The target, a phage tail protein from Roseobacteraceae: MPETLITDTGERLLALATGSGAQVEITHIAIGDANGLAYDPSYDQTALVNEIARAPIELQSQVDANSWRVKVSFPATMQQAYVREIGAYDVDGNLVTIWAGLDVEPRQVGVVDYLIDHVLGFSRTAEGLLIVSAPDDETENFRMATTRMLAELAHQQFLQSEAIRAGLSAF

The starting nanobody, numbered sequentially along its chain: QVQLVESGGGLVQSGDSLRLSCTASGRDSIIGTMGWYRQAPGKRRELVADIFRNGLAYYADSVKGRFTISRDNTKDTVYLQMNSLKPEDTAVYYCNAQYRGDPDDYWGKGTQVTVSS

Folding the sequences together gives this model.
């Protein structure tokens, strides 16, 4: 399963942030077509194989302590392209993360306006060292809160049903 | 109070060149990204080019090869060299800046570029 890879540059920036009390500030998403060849990303990458578009993140929502859902729009072009790689840049232009892989199905873009909806996950990130610098996605935050509430109600209904069954069995 | 002041717009003939500049002032914070957007009548504002503080530039396909973005970090100024201008480049050009630590973008008031055939 492909994961978001933190580059060597990203790891160094996180280490500096730990020492200074600063944060790594993610600001932009880039997409690339990898020159038509899927690949597994390497830690020493400083760029996408072939960047085809880059845009500031429009909306963010923190999913948990170490992951963010980000949304960025790219306008339609006259040229078809196939997204094989996604990178996240910090505020200074450093490539912090890469999402790519040999088993990733390419995503076609360029024919209509296109929303990239992507989760940046950091399995090794210490809590509080990274932020996504973009407006809150209030619609996504509401959706997540509602989903959690519905899941909790269903769980409580199950527990009530089991309690009734246990009580009947005591006869 | 952040202010972005564009200059260099005007009326030119097809094939001419213009150079836009934009200076940010009013805040001592570090500027991460600076860029140029444009909006033609009846169209959405679109990214023309942007440039990170480290000099990594990006260009929209419609201007690639004709326009060059650059910045002078000591003056908090971004430039757009526009060569081989076409009537399709006619728009209001807006300067944009994103400051480190601030999720909001800042915009200039725009400068008109008109390219006649």
């Amino acid at each position: 399963m492909p994961e978001t890879l933190i580059t060597d540059t990203g790891e160094r920036l996180l280490a500096l942030a730990t020492g200074s009390g600063a944060q790594v500030e993610i600001t932009h998403i880039a997409i690339g077509d990898a020159n038509g060849l899927a690949y597994d990303p390497s830690y020493d990458q400083t760029a996408l194989v072939n960047e085809i578009a880059r845009a500031p993140i429009e909306l963010q929502s923190q999913v948990d302590a170490n992951s963010w859902r980000v949304k960025v729009s790219f306008p339609a072009t006259m040229q078809q392209a196939y997204v094989r790689e996604i990178g996240a840049y910090d505020v200074d232009g450093n490539l912090v993360t890469i999402w790519a892989g040999l088993d990733v199905e390419p995503r076609q873009v360029g024919v209509v306006d296109y929303l990239i909806d992507h989760v940046l996950g950091f399995s090794r990130t210490a809590e509080g060292l990274l932020i996504v610098s973009a407006p809150d996605d209030e619609t996504e935050n509401f959706r997540m809160a509602t989903t959690r509430m519905l899941a909790e109600l269903a769980h409580q209904q199950f527990l009530q049903s089991e309690a009734i069954r246990a009580g009947l069995s005591a006869f | 109070q952040v202010q972005l002041v564009e200059s260099g717009g005007g009326l030119v003939q097809s094939g001419d060149s213009l150079r836009l500049s934009c200076t940010a002032s009013g805040r001592d914070s570090i500027i991460g990204t600076m860029g140029w957007y444009r909006q033609a009548p009846g169209k959405r504002r679109e990214l023309v080019a942007d440039i990170f503080r480290n000099g990594l530039a990006y260009y929209a396909d419609s201007v690639k090869g004709r326009f060059t973005i650059s910045r002078d970090n000591t003056k908090d100024t971004v430039y757009l060299q526009m060569n081989s201008l076409k009537p399709e480049d006619t728009a209001v050009y807006y300067c944009n800046a994103q400051y480190r630590g601030d999720p909001d973008d800042y915009w200039g008031k725009g400068t008109q570029v008109t390219v006649s055939s």

None of these binders was made or tested, so every structure and binding effect is a prediction.

## Design 1: position 53

What does p.Arg53Val do in the nanobody's CDR2? It strengthens the modelled interaction. Arg53 only grazes target Asp92, whereas the compact valine rests against it, suggesting that fit matters more here than opposite charge. Binder Phe52 and Leu56 gain packing on target Val91 and Arg54, respectively, although binder Arg44 loses its salt bridge to target Asp113. This design becomes the template, the best so far, on which new mutations are made.

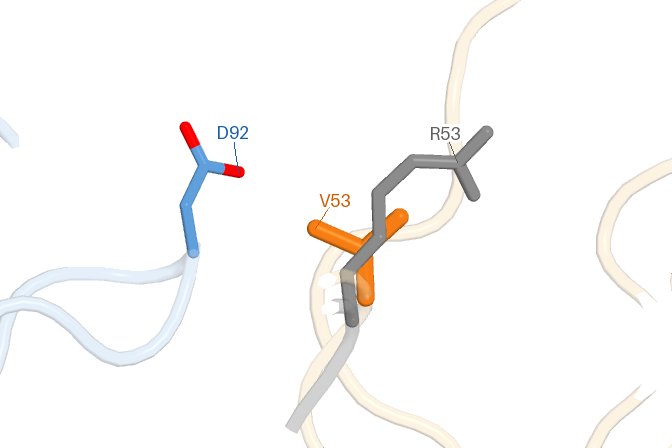
The p.Arg53Val mutation beside target Asp92, with the old side chain gray, the new one orange and the target blue. Dashes in these pictures mark polar contacts in a single prediction; the description keeps to bonds found in a majority of the models.

## Design 2: positions 32 and 52

How do p.Gly32Ile in CDR1 and p.Phe52Ile in CDR2 fare together? The modelled interaction gets much weaker, and no reliable pose emerges. In the template, Gly32 skims target Val91 and Asp92, while Phe52 lies against target His28, Arg54, Tyr89 and the Val91–Gly93 loop. Crowding at 32 or losing the ring at 52 could be responsible. Neither mutation is kept.

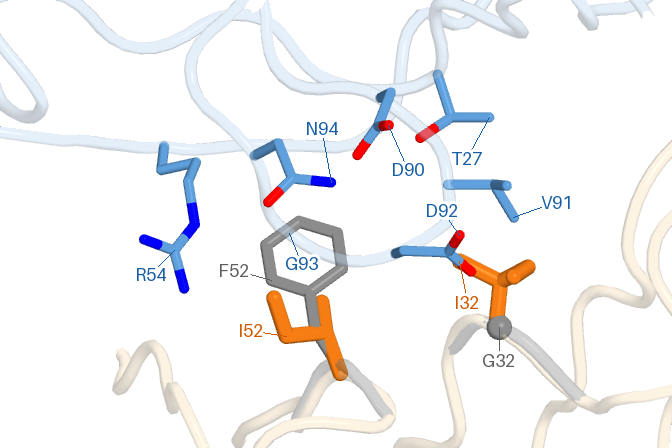
Mutations p.Gly32Ile and p.Phe52Ile laid onto the template's pose, near target Thr27, Arg54, Val91 and Asp92.

## Design 3: positions 50 and 52

What if CDR2 takes two small hydroxyl side chains, through p.Asp50Ser and p.Phe52Thr? The result is a far weaker modelled interaction, and the template stands. The pair removes the carboxylate that hydrogen-bonds to target His28 along with the broad packing surface of binder Phe52. Either loss might explain why the nanobody cannot be confidently placed.

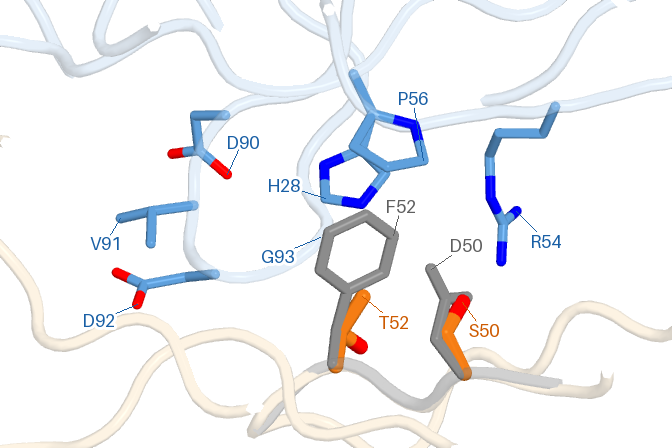
Mutations p.Asp50Ser and p.Phe52Thr overlaid on the template's pose, near target His28, Arg54 and Asp92.

## Design 4: positions 52 and 54

And if CDR2 grows instead, with p.Phe52Trp and p.Asn54Gln? The modelled interaction weakens sharply, leaving no trustworthy pose, and both are dropped. Binder Asn54 hydrogen-bonds to the backbone of target Asp92 and Gly93, the same loop that Phe52 touches. Both replacements keep similar chemistry, so extra size at one or both positions is a plausible cause.

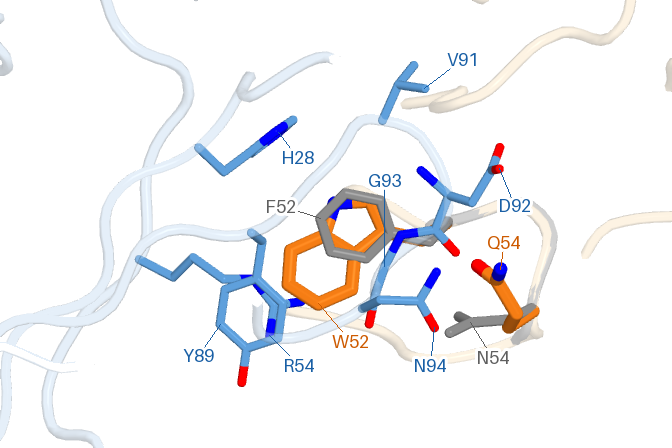
Mutations p.Phe52Trp and p.Asn54Gln placed on the template's pose, near target Tyr89, Asp92 and Gly93.

## Design 5: position 58

What comes of p.Tyr58Ala in CDR2? A much weaker modelled interaction, so the template keeps its tyrosine. That ring leans on target Ala53 and Arg54. The alanine design has no dependable pose, but a methyl group is probably too short to cover this stretch of strand.

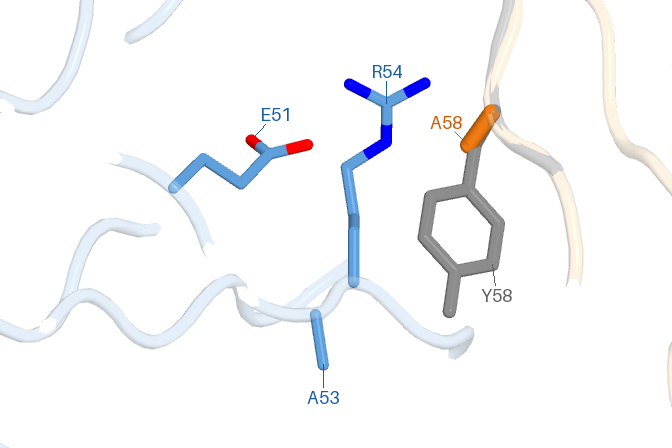
The p.Tyr58Ala mutation laid onto the template's pose, near target Glu51, Ala53 and Arg54.

## Design 6: position 100

Does exchanging positive side chains in CDR3, with p.Arg100Lys, matter? Yes, the modelled interaction gets stronger. Lysine preserves arginine's salt bridge to target Asp92 and adds packing against target Val91, perhaps because its slimmer chain sits more easily along that loop. Framework Arg44 also regains its salt bridge to target Asp113. Lys100 joins Val53 in the template.

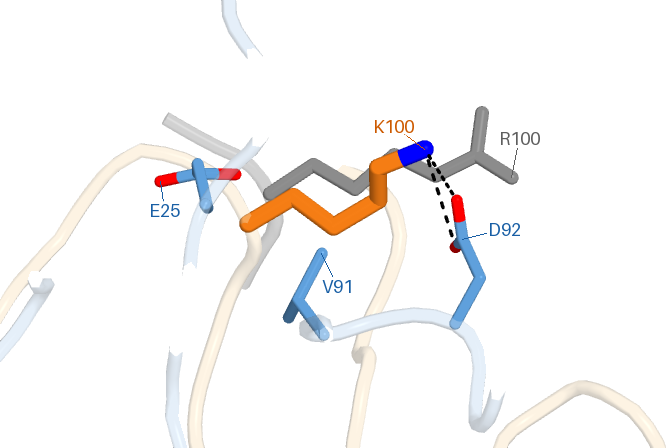
The p.Arg100Lys mutation with target Glu25, Val91 and Asp92.

## Design 7: positions 32 and 103

What happens with p.Gly32Asn in CDR1 plus p.Pro103Trp in CDR3? Together they greatly weaken the modelled interaction, and neither is retained. Binder Gly32 brushes target Val91, and Pro103 sits against target Ser133 and Ala134. Both mutations add bulk, and losing proline may also loosen CDR3, but without a credible pose these remain guesses.

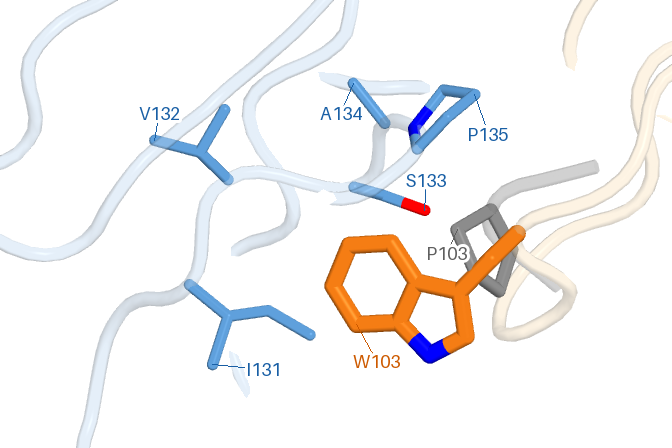
The p.Pro103Trp mutation overlaid on the template's pose, near target Ser133, Ala134 and Pro135.

## Design 8: positions 58 and 98

How about p.Tyr58Gln in CDR2 with p.Gln98Arg in CDR3? The modelled interaction comes out stronger, and both enter the template. Gln58 gives up tyrosine's contact with target Ala53 but still lies against target Arg54 and now hydrogen-bonds to its backbone, which an alanine side chain cannot do.

Binder Arg98 touches target Pro56, replacing glutamine's packing on Thr27 and hydrogen bond to the Ser133 backbone. Meanwhile, binder Asp50 loses its bonds to target His28 and Arg54. Neither mutation can be credited separately for the net gain.

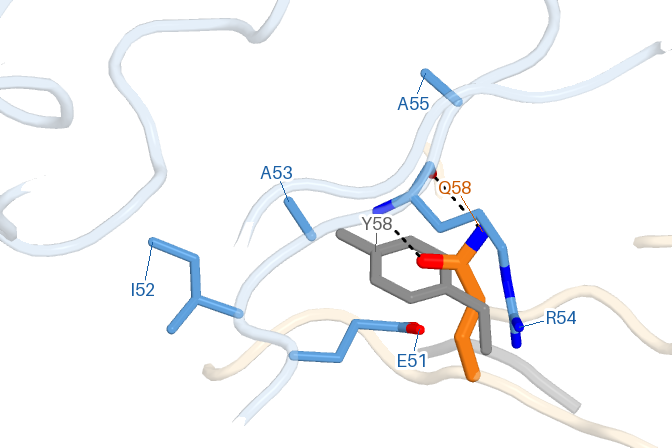
The p.Tyr58Gln mutation with target Ala53, Arg54 and their neighbors.

## Design 9: position 54

What is the effect of p.Asn54Asp in CDR2? The modelled interaction becomes far weaker, with no convincing pose, so asparagine stays. Its amide can donate hydrogen bonds to the backbone of target Asp92 and Gly93. Aspartate has nearly the same shape but lacks that donor and brings a negative charge beside Asp92, both likely penalties.

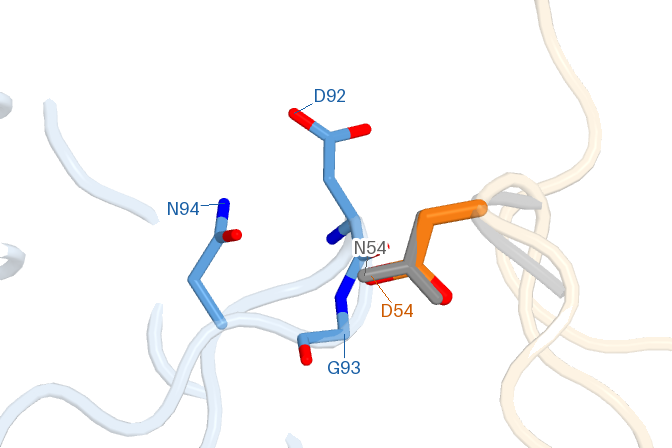
The p.Asn54Asp mutation placed on the template's pose, near target Asp92, Gly93 and Asn94.

## Design 10: position 101

How does CDR3 respond to p.Gly101Ser? The modelled interaction weakens substantially, and the mutation is discarded. Serine keeps glycine's backbone hydrogen bond to target Glu25 and adds one from its side chain. Elsewhere, binder Asp50 regains a salt bridge to target Arg54, while binder Ala57 loses its backbone hydrogen bond to that residue. These contacts do not explain so large a drop.

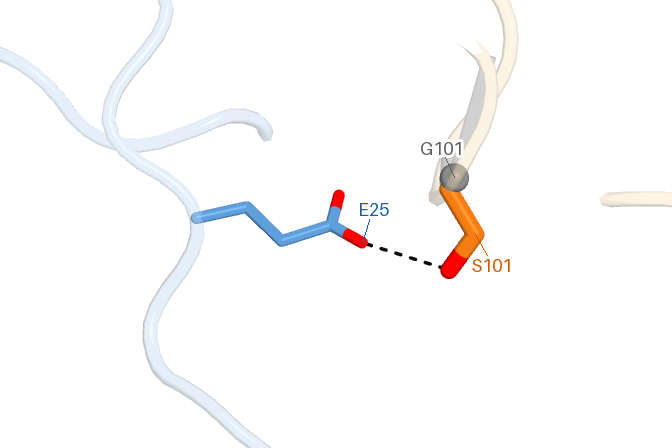
The p.Gly101Ser mutation beside target Glu25.

## Design 11: positions 52 and 99

What if p.Phe52Tyr adds a hydroxyl in CDR2 while p.Tyr99Phe removes one in CDR3? The modelled interaction is much weaker and the pose uncertain, leaving the template unchanged. Binder Phe52 is surrounded by target residues, whereas Tyr99 hardly reaches target Glu25. That casts suspicion on position 52, though this pair cannot settle it.

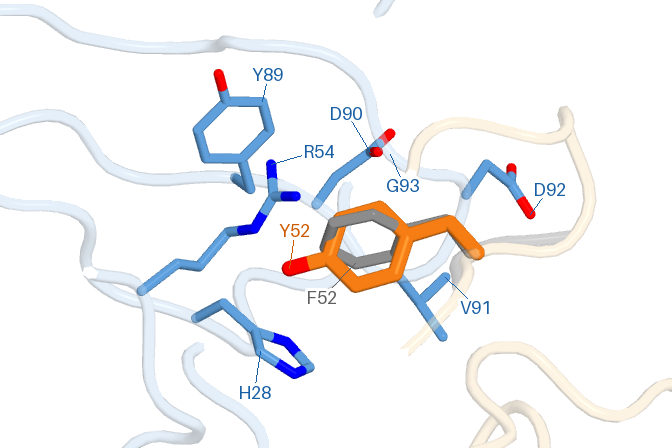
The p.Phe52Tyr mutation laid onto the template's pose, near target His28, Arg54 and Tyr89.

## Design 12: position 32

Where does p.Gly32Trp in CDR1 lead? To a far weaker modelled interaction without a reliable pose, so glycine remains. It makes only glancing contact with target Val91, yet there may be little room for a side chain, or the loop may need glycine's backbone freedom. Either reading also fits the paired designs carrying isoleucine and asparagine here.

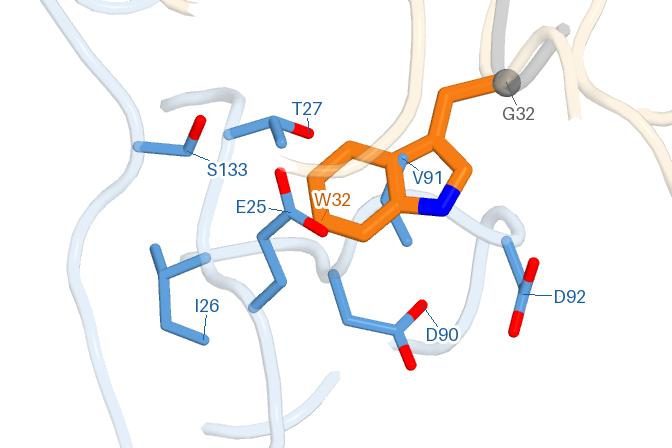
The p.Gly32Trp mutation overlaid on the template's pose, near target Glu25, Thr27 and Val91.

## Design 13: position 52

What does p.Phe52Tyr do by itself? It makes the modelled interaction much weaker and is set aside. A single added hydroxyl is enough to leave the pose unresolved. The site formed by target His28, Arg54, Tyr89 and Val91–Gly93 apparently suits phenylalanine's exact shape, consistent with the designs containing isoleucine, threonine and tryptophan here.

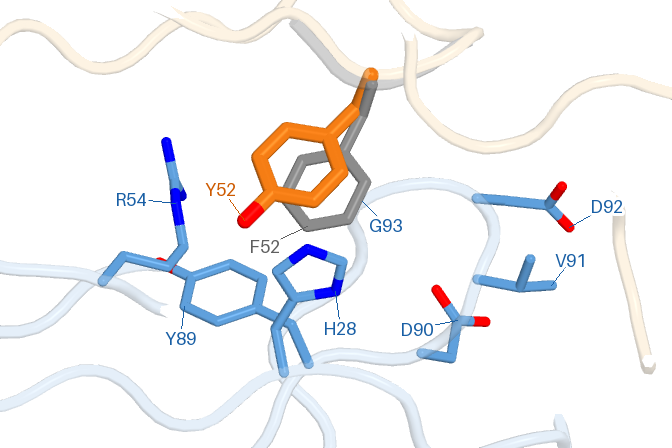
The lone p.Phe52Tyr mutation placed on the template's pose, among target His28, Arg54 and Tyr89–Gly93.

## Design 14: positions 58 and 105

What follows from the CDR2 reversion p.Gln58Tyr together with p.Asp105Phe in CDR3? The modelled interaction grows stronger, and this becomes the template. Asp105 has no lasting target contact, but phenylalanine settles against target Pro56, Glu58 and Pro135, and proline rings are good partners for an aromatic face.

Tyr58 trades glutamine's hydrogen bond for renewed packing on target Ala53. Binder Arg98 moves from target Pro56 to a hydrogen bond with the Ser133 backbone, and binder Asp50 bonds to target His28 again. The new aromatic contact plausibly helps, although its contribution is not isolated.

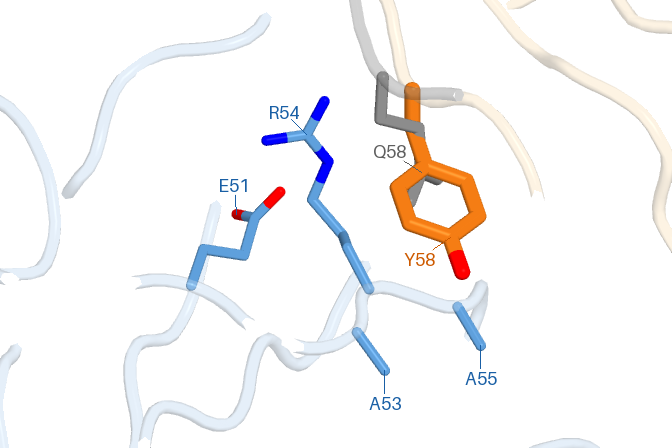
The p.Gln58Tyr mutation with target Glu51, Ala53, Arg54 and Ala55.

## Design 15: positions 101 and 102

How does a more positive CDR3 perform, with p.Gly101Arg and p.Asp102Gln? Its modelled interaction is far weaker, and both mutations are rejected. Gly101's backbone hydrogen bond to target Glu25 disappears, as does Asp102's faint touch on target Ser133, and neither replacement finds a steady partner. Binder Phe105 also loses target Pro135, suggesting that the loop shifts.

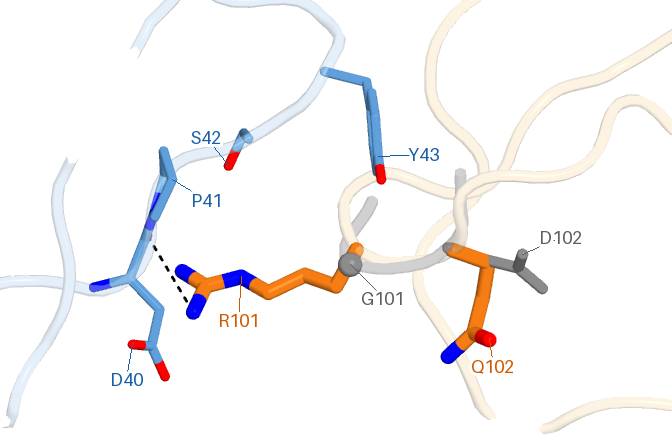
Mutations p.Gly101Arg and p.Asp102Gln, with the template laid onto the new pose and target Asp40–Tyr43 drawn.

## Design 16: position 100

What about p.Lys100Thr in CDR3? The modelled interaction weakens greatly, so lysine is retained. Lysine lies along target Val91 and Asp92 and forms a salt bridge with the latter, while threonine merely grazes them and Glu25. Reach and positive charge, which arginine also supplies, seem important here.

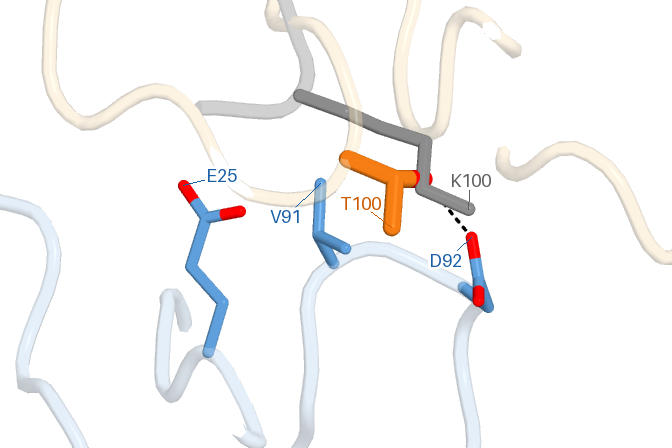
The p.Lys100Thr mutation with target Glu25, Val91 and Asp92.

## Design 17: position 54

What does p.Asn54Gly change in CDR2? It leaves the modelled interaction much weaker and the pose in doubt, and it is not adopted. Glycine has no side chain to pack against target Asp92 and Gly93 or bond to their backbone. Alongside the aspartate and glutamine designs, this suggests a need for a precisely placed amide.

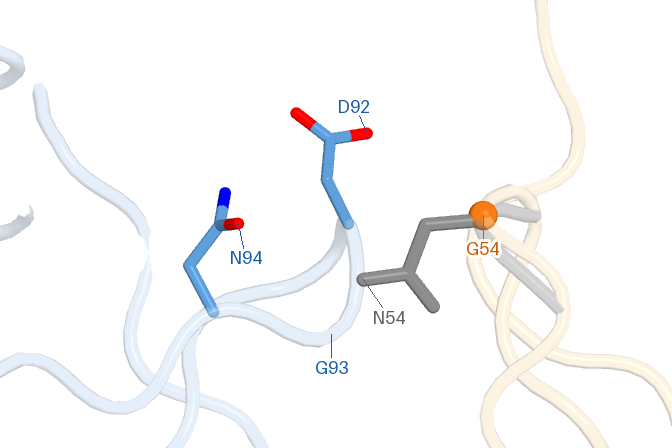
The p.Asn54Gly mutation laid onto the template's pose, near target Asp92, Gly93 and Asn94.

## What the predictions favor

The best overall is design 14, whose modelled interaction is far stronger than the starting nanobody's, with a confidently predicted interface. It carries p.Arg53Val, p.Gln98Arg, p.Arg100Lys and p.Asp105Phe.

Its sequence: QVQLVESGGGLVQSGDSLRLSCTASGRDSIIGTMGWYRQAPGKRRELVADIFVNGLAYYADSVKGRFTISRDNTKDTVYLQMNSLKPEDTAVYYCNARYKGDPDFYWGKGTQVTVSS

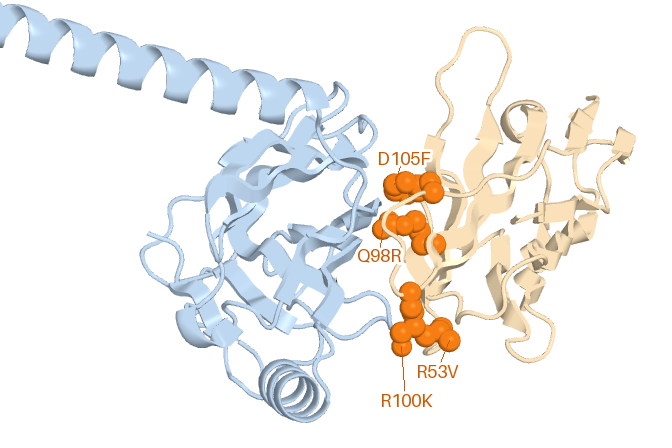
The final complex, with the target pale blue, the binder pale orange and side chains that differ from the start as orange spheres.

The predictions favor a close grip on the target's Val91–Gly93 loop. On the binder, that means phenylalanine at 52, a compact valine at 53, asparagine's amide at 54 and a long positive side chain at 100, preferably lysine.

Around this core, they favor a side chain at binder position 58 that reaches target Arg54, as tyrosine and glutamine do, and glycine at 101, whose backbone bonds to target Glu25. The best design also places an aromatic ring at 105 against target Pro56 and Pro135, and arginine at 98 by target Ser133, though each arrives with another mutation.

The predictions disfavor replacing binder Phe52 or Asn54 even with close relatives, adding bulk at Gly32 or Gly101, and cutting positions 58 or 100 down to a short side chain.